Designing a nanobody against a DUF3052 family protein

The target is a DUF3052 family protein from Actinomycetota.

Target sequence: MSTKTVAEKLGIKPGHAVHVINAPGDYAQLVGGLPEGAEVTATGPADAVHLFAEGKIELDASIKEAIDAVRPGGLLWVSYPKGGASDINRDSLWPTFTPYGWRPVRQISVDARWSALRFRPDGDVRGTGNRFT

Starting nanobody sequence: QVQLVESGGGMVQPGGSLRLSCAASGFFSGNTYDSWVRRAPGKGPEWVSTIFGAGGIIYYADSVKGRFTISRDNAKNTLYLQMNSLKPEDTALYYCARIGVNYSFGDISDYWGQGTQVTVSS

Co-folded model of the target and the binder:
């Protein structure tokens, strides 16, 4: 089992401004404590943005705020409920973000209820394979 | 490495049908998203359709809904696009793509084919 906190798995660093959208409760507690000097902020721009969405309606209402709040090179995480109860999931989040030019790159578990999926701008992603020209 | 080869393009009259195939070779671990994208003469790429994961979640561009059907045969490692009721504006070079993501490690792999031409004219 990993000994890292959720905040560490999310890549949140000391001093980071963290913009949290629709938090289900106390964010610092949820992520196992924030690193020294990191703090939740009411707005962007932020080093990390963490959007929580119960479903498609809430996601659609908040997606532009989340994208606009993250600083260049910053962290964008989207959490969605585990299991089958929601009308969003890991696979449906991909096409939701495609029009904005962001793609999913990593997933972690936050807790028994929430998964988190990291997105990056398409142009920032390095991987294997060929490129479309 | 993964290679994608499209086939099945050709010339058809308006109202006709074609089925495009995209044969994939090579092994891919992790989750995959398979897409068709087209490029009409003098235009940029236009997304057509995507099929996601083992659950078969499917999305279409509005311009092709009801006329095109994406499918995948996992045993043959082949992606298909059935195109019905073809129109002159469907004329384009059609590419398939496979995007692989290992979410645990953040590994991303994008593979594109060379394209197959579809021409719809009288």
């Amino acid at each position: 089992m990993s000994t890292k906190t959720v905040a560490e798995k999310l890549g949140i660093k000391p001093g980071h401004a963290v913009h949290v959208i629709n938090a289900p409760g106390d964010y610092a507690q949820l992520v196992g404590g924030l690193p020294e000097g990191a703090e939740v902020t009411a707005t962007g721009p932020a080093d990390a943005v963490h959007l929580f969405a119960e479903g498609k309606i809430e996601l659609d209402a908040s997606i532009k705020e989340a994208i606009d709040a993250v600083r260049p090179g910053g962290l964008l995480w989207v959490s969605y409920p585990k299991g089958g109860a929601s009308d969003i999931n890991r696979d449906s989040l991909w096409p939701t973000f495609t029009p904005y030019g962001w793609r999913p790159v990593r997933q972690i578990s936050v807790d028994a209820r929430w998964s988190a999926l990291r997105f990056r701008p398409d142009g920032d992603v390095r991987g294997t394979g060929n490129r479309f020209t | 490495q993964v290679q994608l080869v499209e086939s099945g393009g050709g010339m058809v009259q308006p109202g006709g049908s074609l089925r495009l195939s995209c044969a994939a070779s090579g092994f891919f671990s992790g989750n995959t998203y398979d897409s068709w994208v087209r490029r009409a003469p003098g235009k940029g790429p236009e997304w057509v359709s995507t099929i996601f994961g083992a659950g078969g979640i499917i999305y279409y561009a509005d311009s092709v809904k009801g006329r095109f059907t994406i499918s995948r045969d996992n045993a043959k490692n082949t992606l298909y696009l059935q195109m019905n009721s073809l129109k002159p504006e469907d004329t384009a070079l059609y590419y398939c793509a496979r995007i692989g993501v290992n979410y645990s490690f953040g590994d991303i792999s994008d593979y594109w084919g060379q394209g197959t031409q579809v021409t719809v004219s009288s």

Every structure here, and every verdict on whether a change strengthens or weakens binding, is computed rather than measured.

If Phe52→Leu in CDR2 and Ile108→Phe and Ser109→Tyr in CDR3 go into the binder, is the complex more or less stable? Less stable, by prediction, so the starting design remains the parent sequence. There, binder Phe52 rests on target Asp91, Trp94 and Pro95, while Ile108 meets target Val105 and Val125, and Ser109 only grazes target Thr128. The variant cannot be placed reliably on the target, and no single substitution can be blamed.

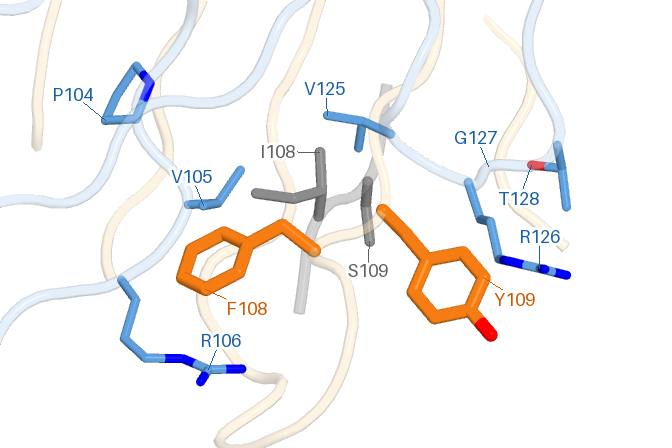
Ile108→Phe and Ser109→Tyr near target Val105, Val125 and Thr128, with old side chains gray, new ones orange and target residues blue. The close-ups each come from a single predicted structure, whose polar contacts are dashed; some don't hold up in repeat predictions, and the text doesn't count them.

Are Asn31→Gln in CDR1 and Phe52→Asp together positive, negative or null for affinity? Negative, the prediction says. Binder Asn31 only brushes target Arg90, whereas Phe52 covers part of a target helix. An aspartate would replace that ring with a negative charge near target Asp91, a plausible cost, though no dependable structure shows it.

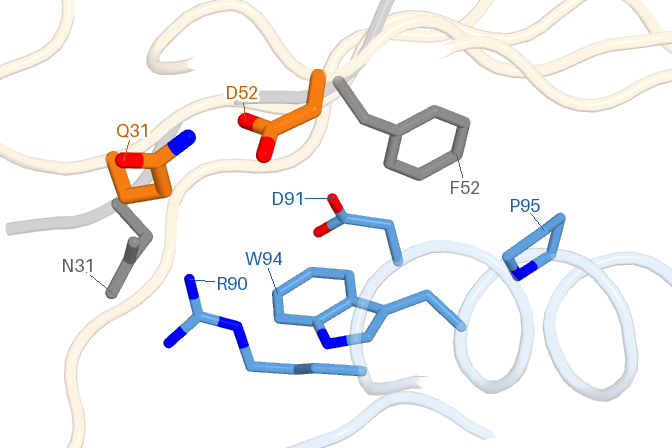
Phe52→Asp and Asn31→Gln beside target Arg90, Asp91, Trp94 and Pro95.

Does Asp110→Glu in CDR3 make a better or a worse binder? A better one, as modelled, and it becomes the parent sequence. Both acids form a salt bridge with target Arg103 and backbone hydrogen bonds with target Thr128 and Asn130. The unchanged contacts do not explain the gain, although the longer glutamate may reach the arginine more comfortably.

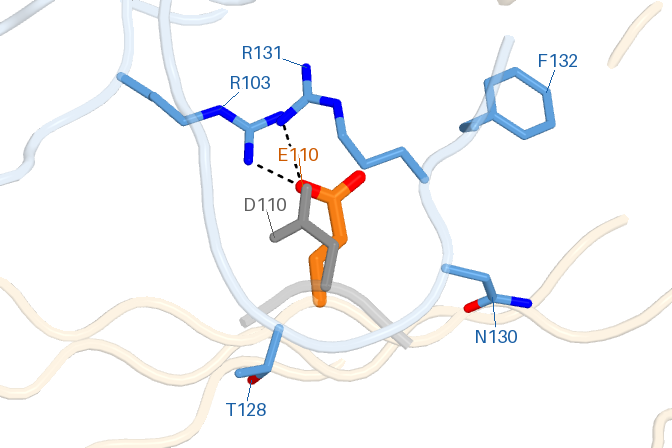
Asp110→Glu with target Arg103, Thr128 and Asn130.

Can a variant with Tyr33→Ile in CDR1, Phe52→Leu and Tyr103→Glu in CDR3 out-bind the parent sequence? No, it is predicted to fall far short. Binder Tyr33 hydrogen-bonds to target Asp91 and leans on Trp94, while binder Tyr103 lies among target Arg90, Pro104, Arg106, Gln107 and Leu117. Removing three aromatic rings probably costs too much packing, and the variant has no convincing placement.

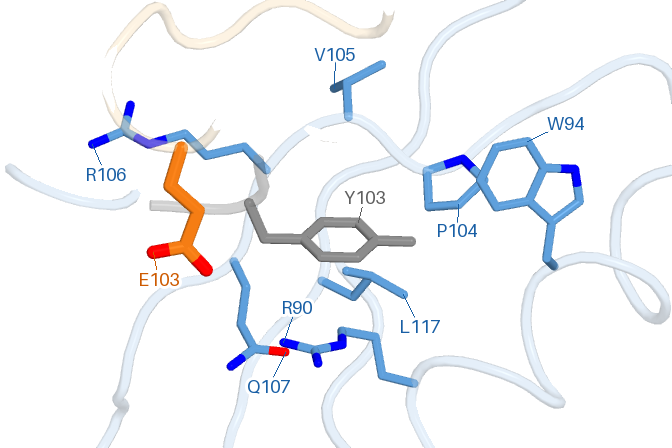
Tyr103→Glu, overlaid on the earlier pose, among target Arg90, Pro104, Arg106, Gln107 and Leu117.

With Asn31→Asp and the CDR3 substitution Tyr111→His, does the complex gain or lose stability? It loses a great deal of predicted stability. Binder Tyr111 lies against target Gly129, and histidine may cover that loop less well. The new aspartate could also be unwelcome near target Asp91. Without a reliable structure, both ideas remain guesses.

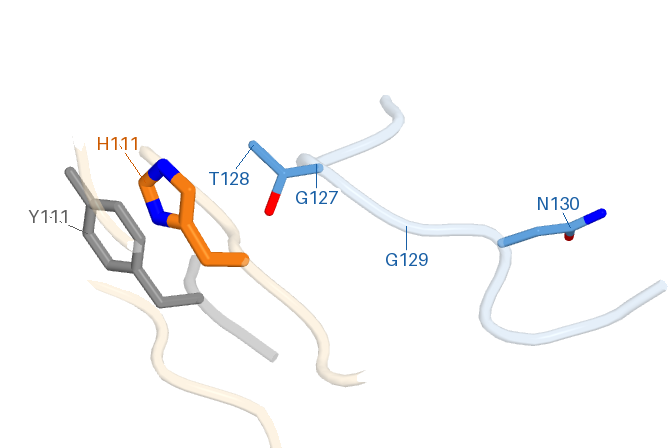
Tyr111→His beside target Thr128, Gly129 and Asn130.

How does Ile108→Phe alone rate for affinity: positive, negative or null? Strongly negative, as computed. Binder Ile108 fits against target Val105 and Val125 while its backbone hydrogen-bonds to that of target Thr128. The variant yields no trustworthy binding mode, which suggests that a bulky ring does not fit among this parent sequence's other side chains.

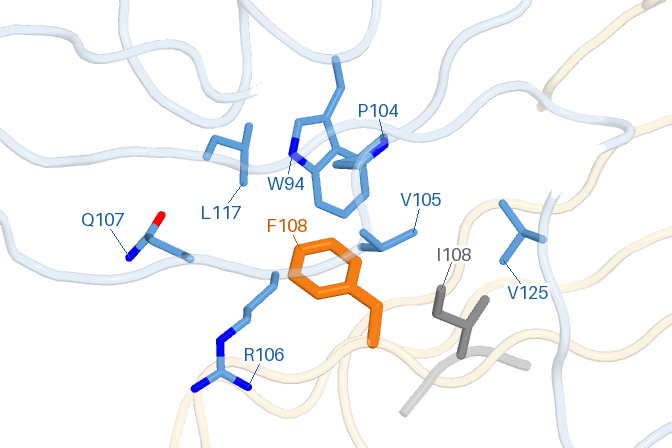
Ile108→Phe with target Trp94, Val105, Leu117 and Val125.

Do Tyr59→Val in CDR2 and Ile99→Phe in CDR3 turn this into a better or a worse binder? A better binder, by prediction, and both carry forward. Binder Tyr59 lies on target Ser92 and Pro95, but valine only skims the proline. Binder Ile99 presses on target Trp94, while phenylalanine lightly touches both Trp94 and Arg103. Elsewhere, framework Val37 gains contact with target Phe132, and binder Phe52 loses target Asp91. These contacts do not clearly account for the improvement or assign it to either substitution.

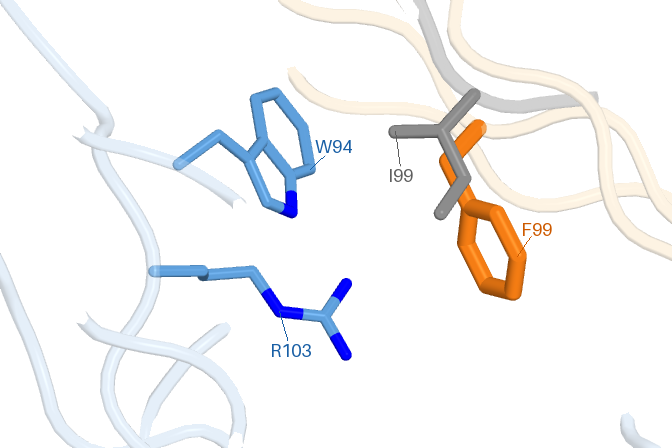
Ile99→Phe beside target Trp94 and Arg103.

Can the combination of Tyr103→Val, Glu110→Thr and Tyr111→Leu beat the parent sequence? No, its modelled binding is far weaker, and its position on the target is uncertain. Valine probably cannot fill the space that binder Tyr103 occupies, threonine has no charge to pair with target Arg103, and leucine may disturb binder Tyr111's hydrogen bond to target Thr128 and contact with Gly129.

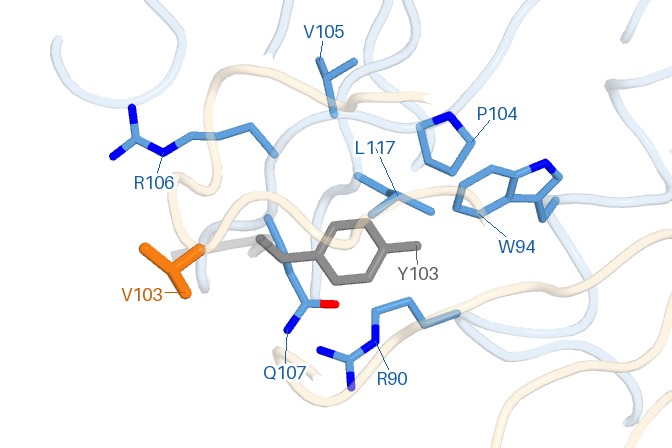
Tyr103→Val, overlaid on the earlier pose, among target Arg90, Pro104, Arg106 and Leu117.

If the binder takes Asn31→Gln, Ile108→Leu and Glu110→Tyr, is the complex more or less stable? Less stable, in the prediction. Binder Gln31 still only grazes target Arg90, and Leu108 keeps the isoleucine's contacts while adding target Arg126. Binder Tyr110 retains the backbone hydrogen bonds but loses the salt bridge to target Arg103, a likely cost. Binder Val37 and Val101 also lose their contacts with target Phe132 and Trp94, respectively.

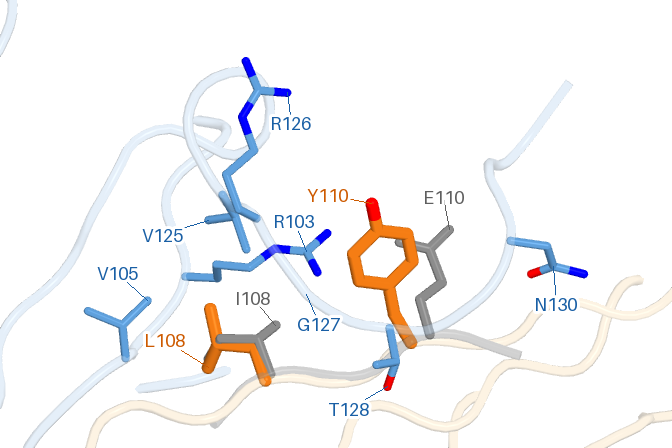
Glu110→Tyr and Ile108→Leu with target Arg103, Val105, Val125 and Arg126.

Is the effect of Asn31→Tyr, Ile108→His and Glu110→His on affinity positive, negative or null? The predicted effect is strongly negative. No reliable complex emerges, but one histidine would bring polar atoms to target Val105 and Val125, and the other would deprive target Arg103 of its acidic partner.

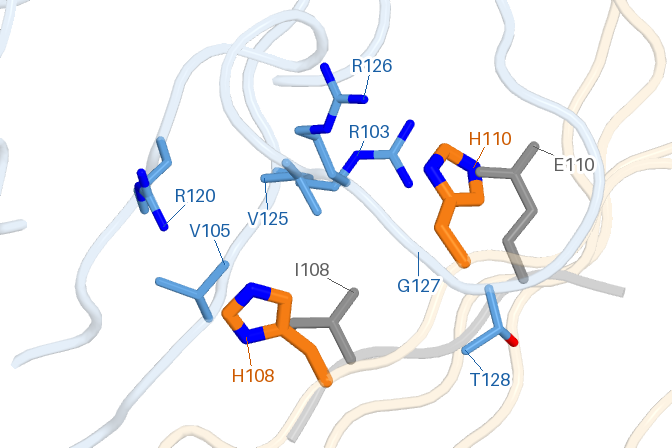
Glu110→His and Ile108→His near target Arg103, Val105 and Val125.

Is the binder better or worse with Asn31→Leu and Tyr111→Asn? Much worse, as computed, with no well-defined placement. Asparagine may be too small to replace binder Tyr111 against target Thr128 and Gly129. That fits the earlier losses with histidine and leucine, although none of these rounds changes position 111 alone.

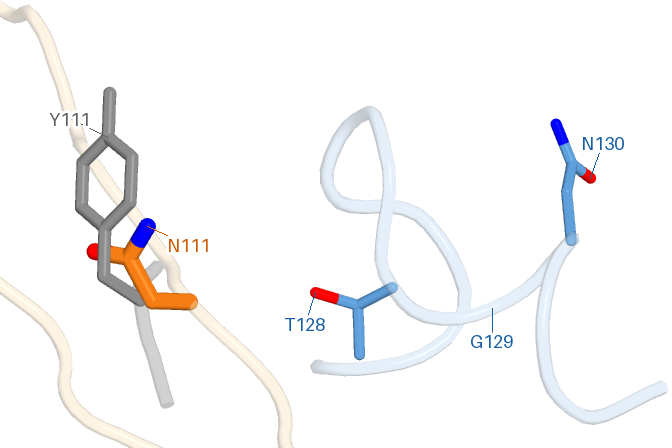
Tyr111→Asn beside target Thr128, Gly129 and Asn130.

Can a variant with Phe52→Val and the CDR3 substitutions Val101→Phe and Ile108→Phe out-bind the parent sequence? Yes, by a wide predicted margin, and all three carry forward. The binder shifts on the target. Its Phe108 now nestles among target Arg90, Trp94, Pro104, Val105, Arg106 and Leu117, largely the former site of binder Tyr103, which now hydrogen-bonds to target Arg90. Binder position 101 trades target Trp94 and Val105 for Arg90 and Gln107, and position 52 trades target Trp94 for Asp91 while keeping Pro95.

Binder Asn31 also gains a hydrogen bond to target Asp91, while framework Arg39 and Tyr95 leave target Phe132. Since Ile108→Phe alone is strongly unfavorable in an earlier parent sequence, the ring seems to need accompanying changes that let CDR3 settle differently. The credit belongs to the combination.

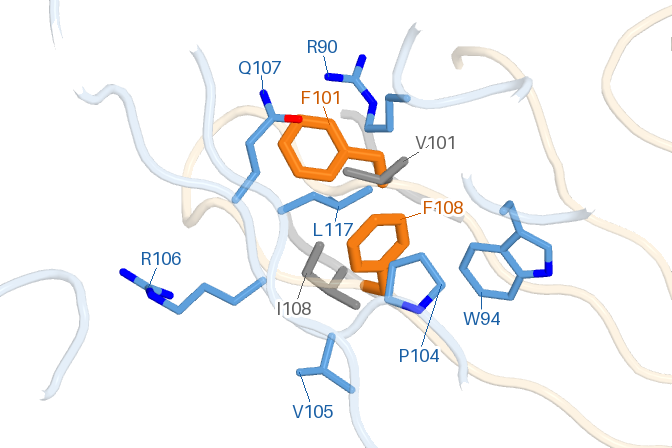
Ile108→Phe and Val101→Phe, with the two binders superposed, near target Arg90, Trp94, Val105, Gln107 and Leu117.

Would Ile57→Thr in CDR2, with Tyr103→Gly and Asp107→Leu in CDR3, leave the complex more or less stable? Far less stable, by prediction. Binder Ile57 covers target Ser92 and Pro95, Tyr103 holds target Arg90, and Asp107 only skims target Val105 and Arg106. The variant's geometry is unresolved, but threonine offers less nonpolar surface, and glycine removes a ring and may loosen the loop.

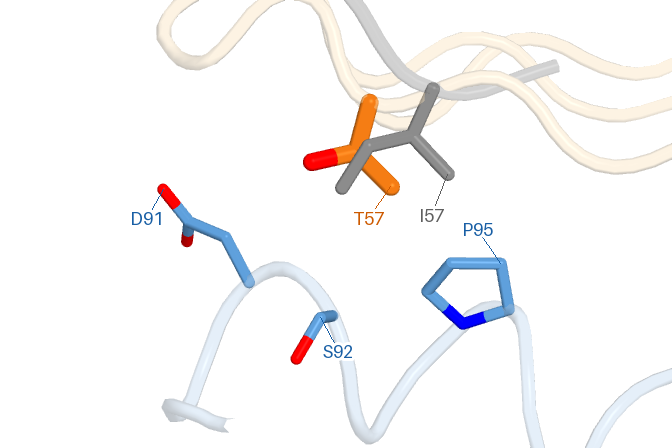
Ile57→Thr beside target Asp91, Ser92 and Pro95.

Does Val52→Ser count as positive, negative or null for affinity? Strongly negative, as modelled. Binder Val52 sits against target Asp91 and Pro95, and the serine variant cannot be positioned with confidence. As the only change in this round, it suggests that a small polar side chain cannot replace nonpolar contact with this helix.

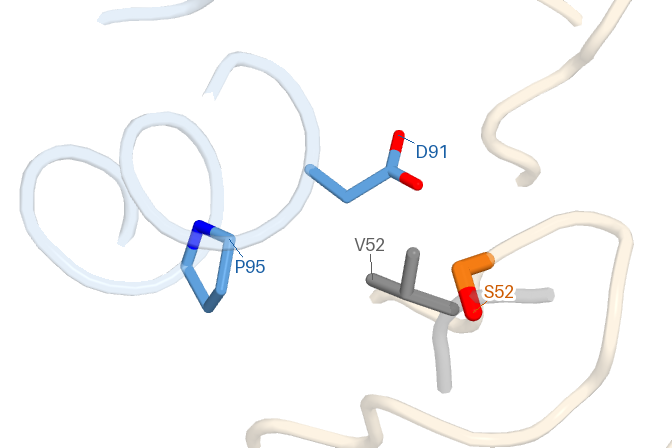
Val52→Ser beside target Asp91 and Pro95.

Do Val52→Gln and the CDR3 substitution Gly106→Lys give a better or a worse binder? A far worse one, the prediction says. Binder Gln52 scarcely reaches target Pro95, and Lys106 loses the glycine's backbone hydrogen bond with target Gln107. The binder shifts, so that its Asn31 leaves target Asp91 and its Ile57 leaves target Ser92, although its Tyr95 regains target Phe132. Either longer side chain could be upsetting the fit.

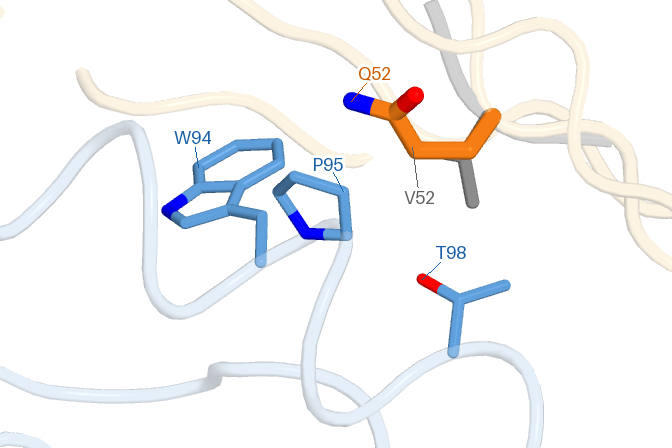
Val52→Gln, with the two binders superposed, near target Trp94, Pro95 and Thr98.

Can the CDR3 variant with Phe99→Met, Gly106→Ala and Asp107→Glu bind more tightly than the parent sequence? No, it is computed to fall far short. Binder Phe99 now lies against target Trp94 and Arg103, and methionine keeps only the tryptophan. Binder Ala106 and Glu107 preserve their predecessors' contacts. Binder Phe105 loses a backbone hydrogen bond to target Arg106, while Phe108 gains one to target Val105. Losing a ring beside the arginine may matter, but these modest differences do not fully explain so large a drop.

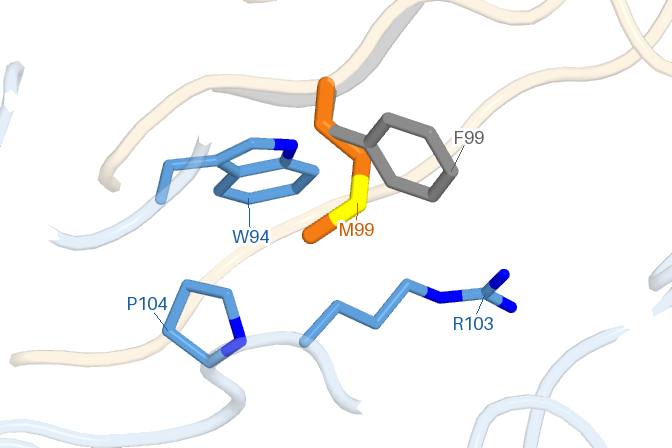
Phe99→Met with target Trp94, Arg103 and Pro104.

If Val59→Phe, Phe99→Arg and Glu110→Gln enter the binder, does the complex become more or less stable? Much less stable, as predicted, with no dependable structure. Arginine would put a positive charge beside target Arg103 just as glutamine removes the salt bridge to it, so repulsion is plausible. The ring at binder position 59 may also crowd target Pro95.

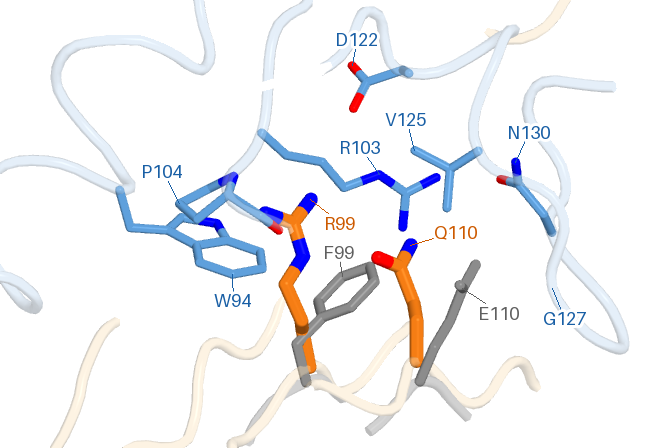
Phe99→Arg and Glu110→Gln, overlaid on the earlier pose, near target Trp94, Arg103 and Pro104.

The best design overall carries Phe52→Val, Tyr59→Val, Ile99→Phe, Val101→Phe, Ile108→Phe and Asp110→Glu. It is predicted to bind far better than the start, and its interface is modelled with confidence.

Final nanobody sequence: QVQLVESGGGMVQPGGSLRLSCAASGFFSGNTYDSWVRRAPGKGPEWVSTIVGAGGIIVYADSVKGRFTISRDNAKNTLYLQMNSLKPEDTALYYCARFGFNYSFGDFSEYWGQGTQVTVSS

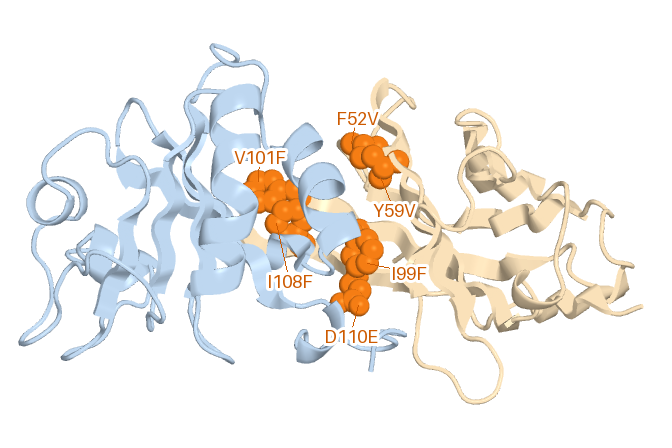
The whole final complex, with the target pale blue, the binder pale orange and the side chains that differ from the start as orange spheres.

The predictions favor a binder with aromatic CDR3 side chains against the target's helix and strands. Binder Phe108 fills the site between target Arg90, Trp94, Val105 and Leu117, flanked by binder Phe99 on target Trp94 and Arg103, and by binder Phe101 and Tyr103 on target Arg90. Target Arg103 appears to want an acid at binder position 110, with glutamate preferred to aspartate. Binder Phe105 and Gly106 add backbone hydrogen bonds to target Arg106 and Gln107.

Along the helix, the favored design sets its nonpolar Val52, Ile57 and Val59 around target Pro95, while its Asn31 and Tyr33 hydrogen-bond to target Asp91. The hydrophobic framework residues Val37, Pro45, Trp47 and Trp112 gather around target Phe132.

The predictions argue most directly against serine at binder position 52, and against introducing Phe108 without its accompanying substitutions. Less directly, since the evidence comes from combined changes, they disfavor other polar residues at 52, losing the acid at 110, replacing the rings at 99, 103 or 111, and enlarging Gly106.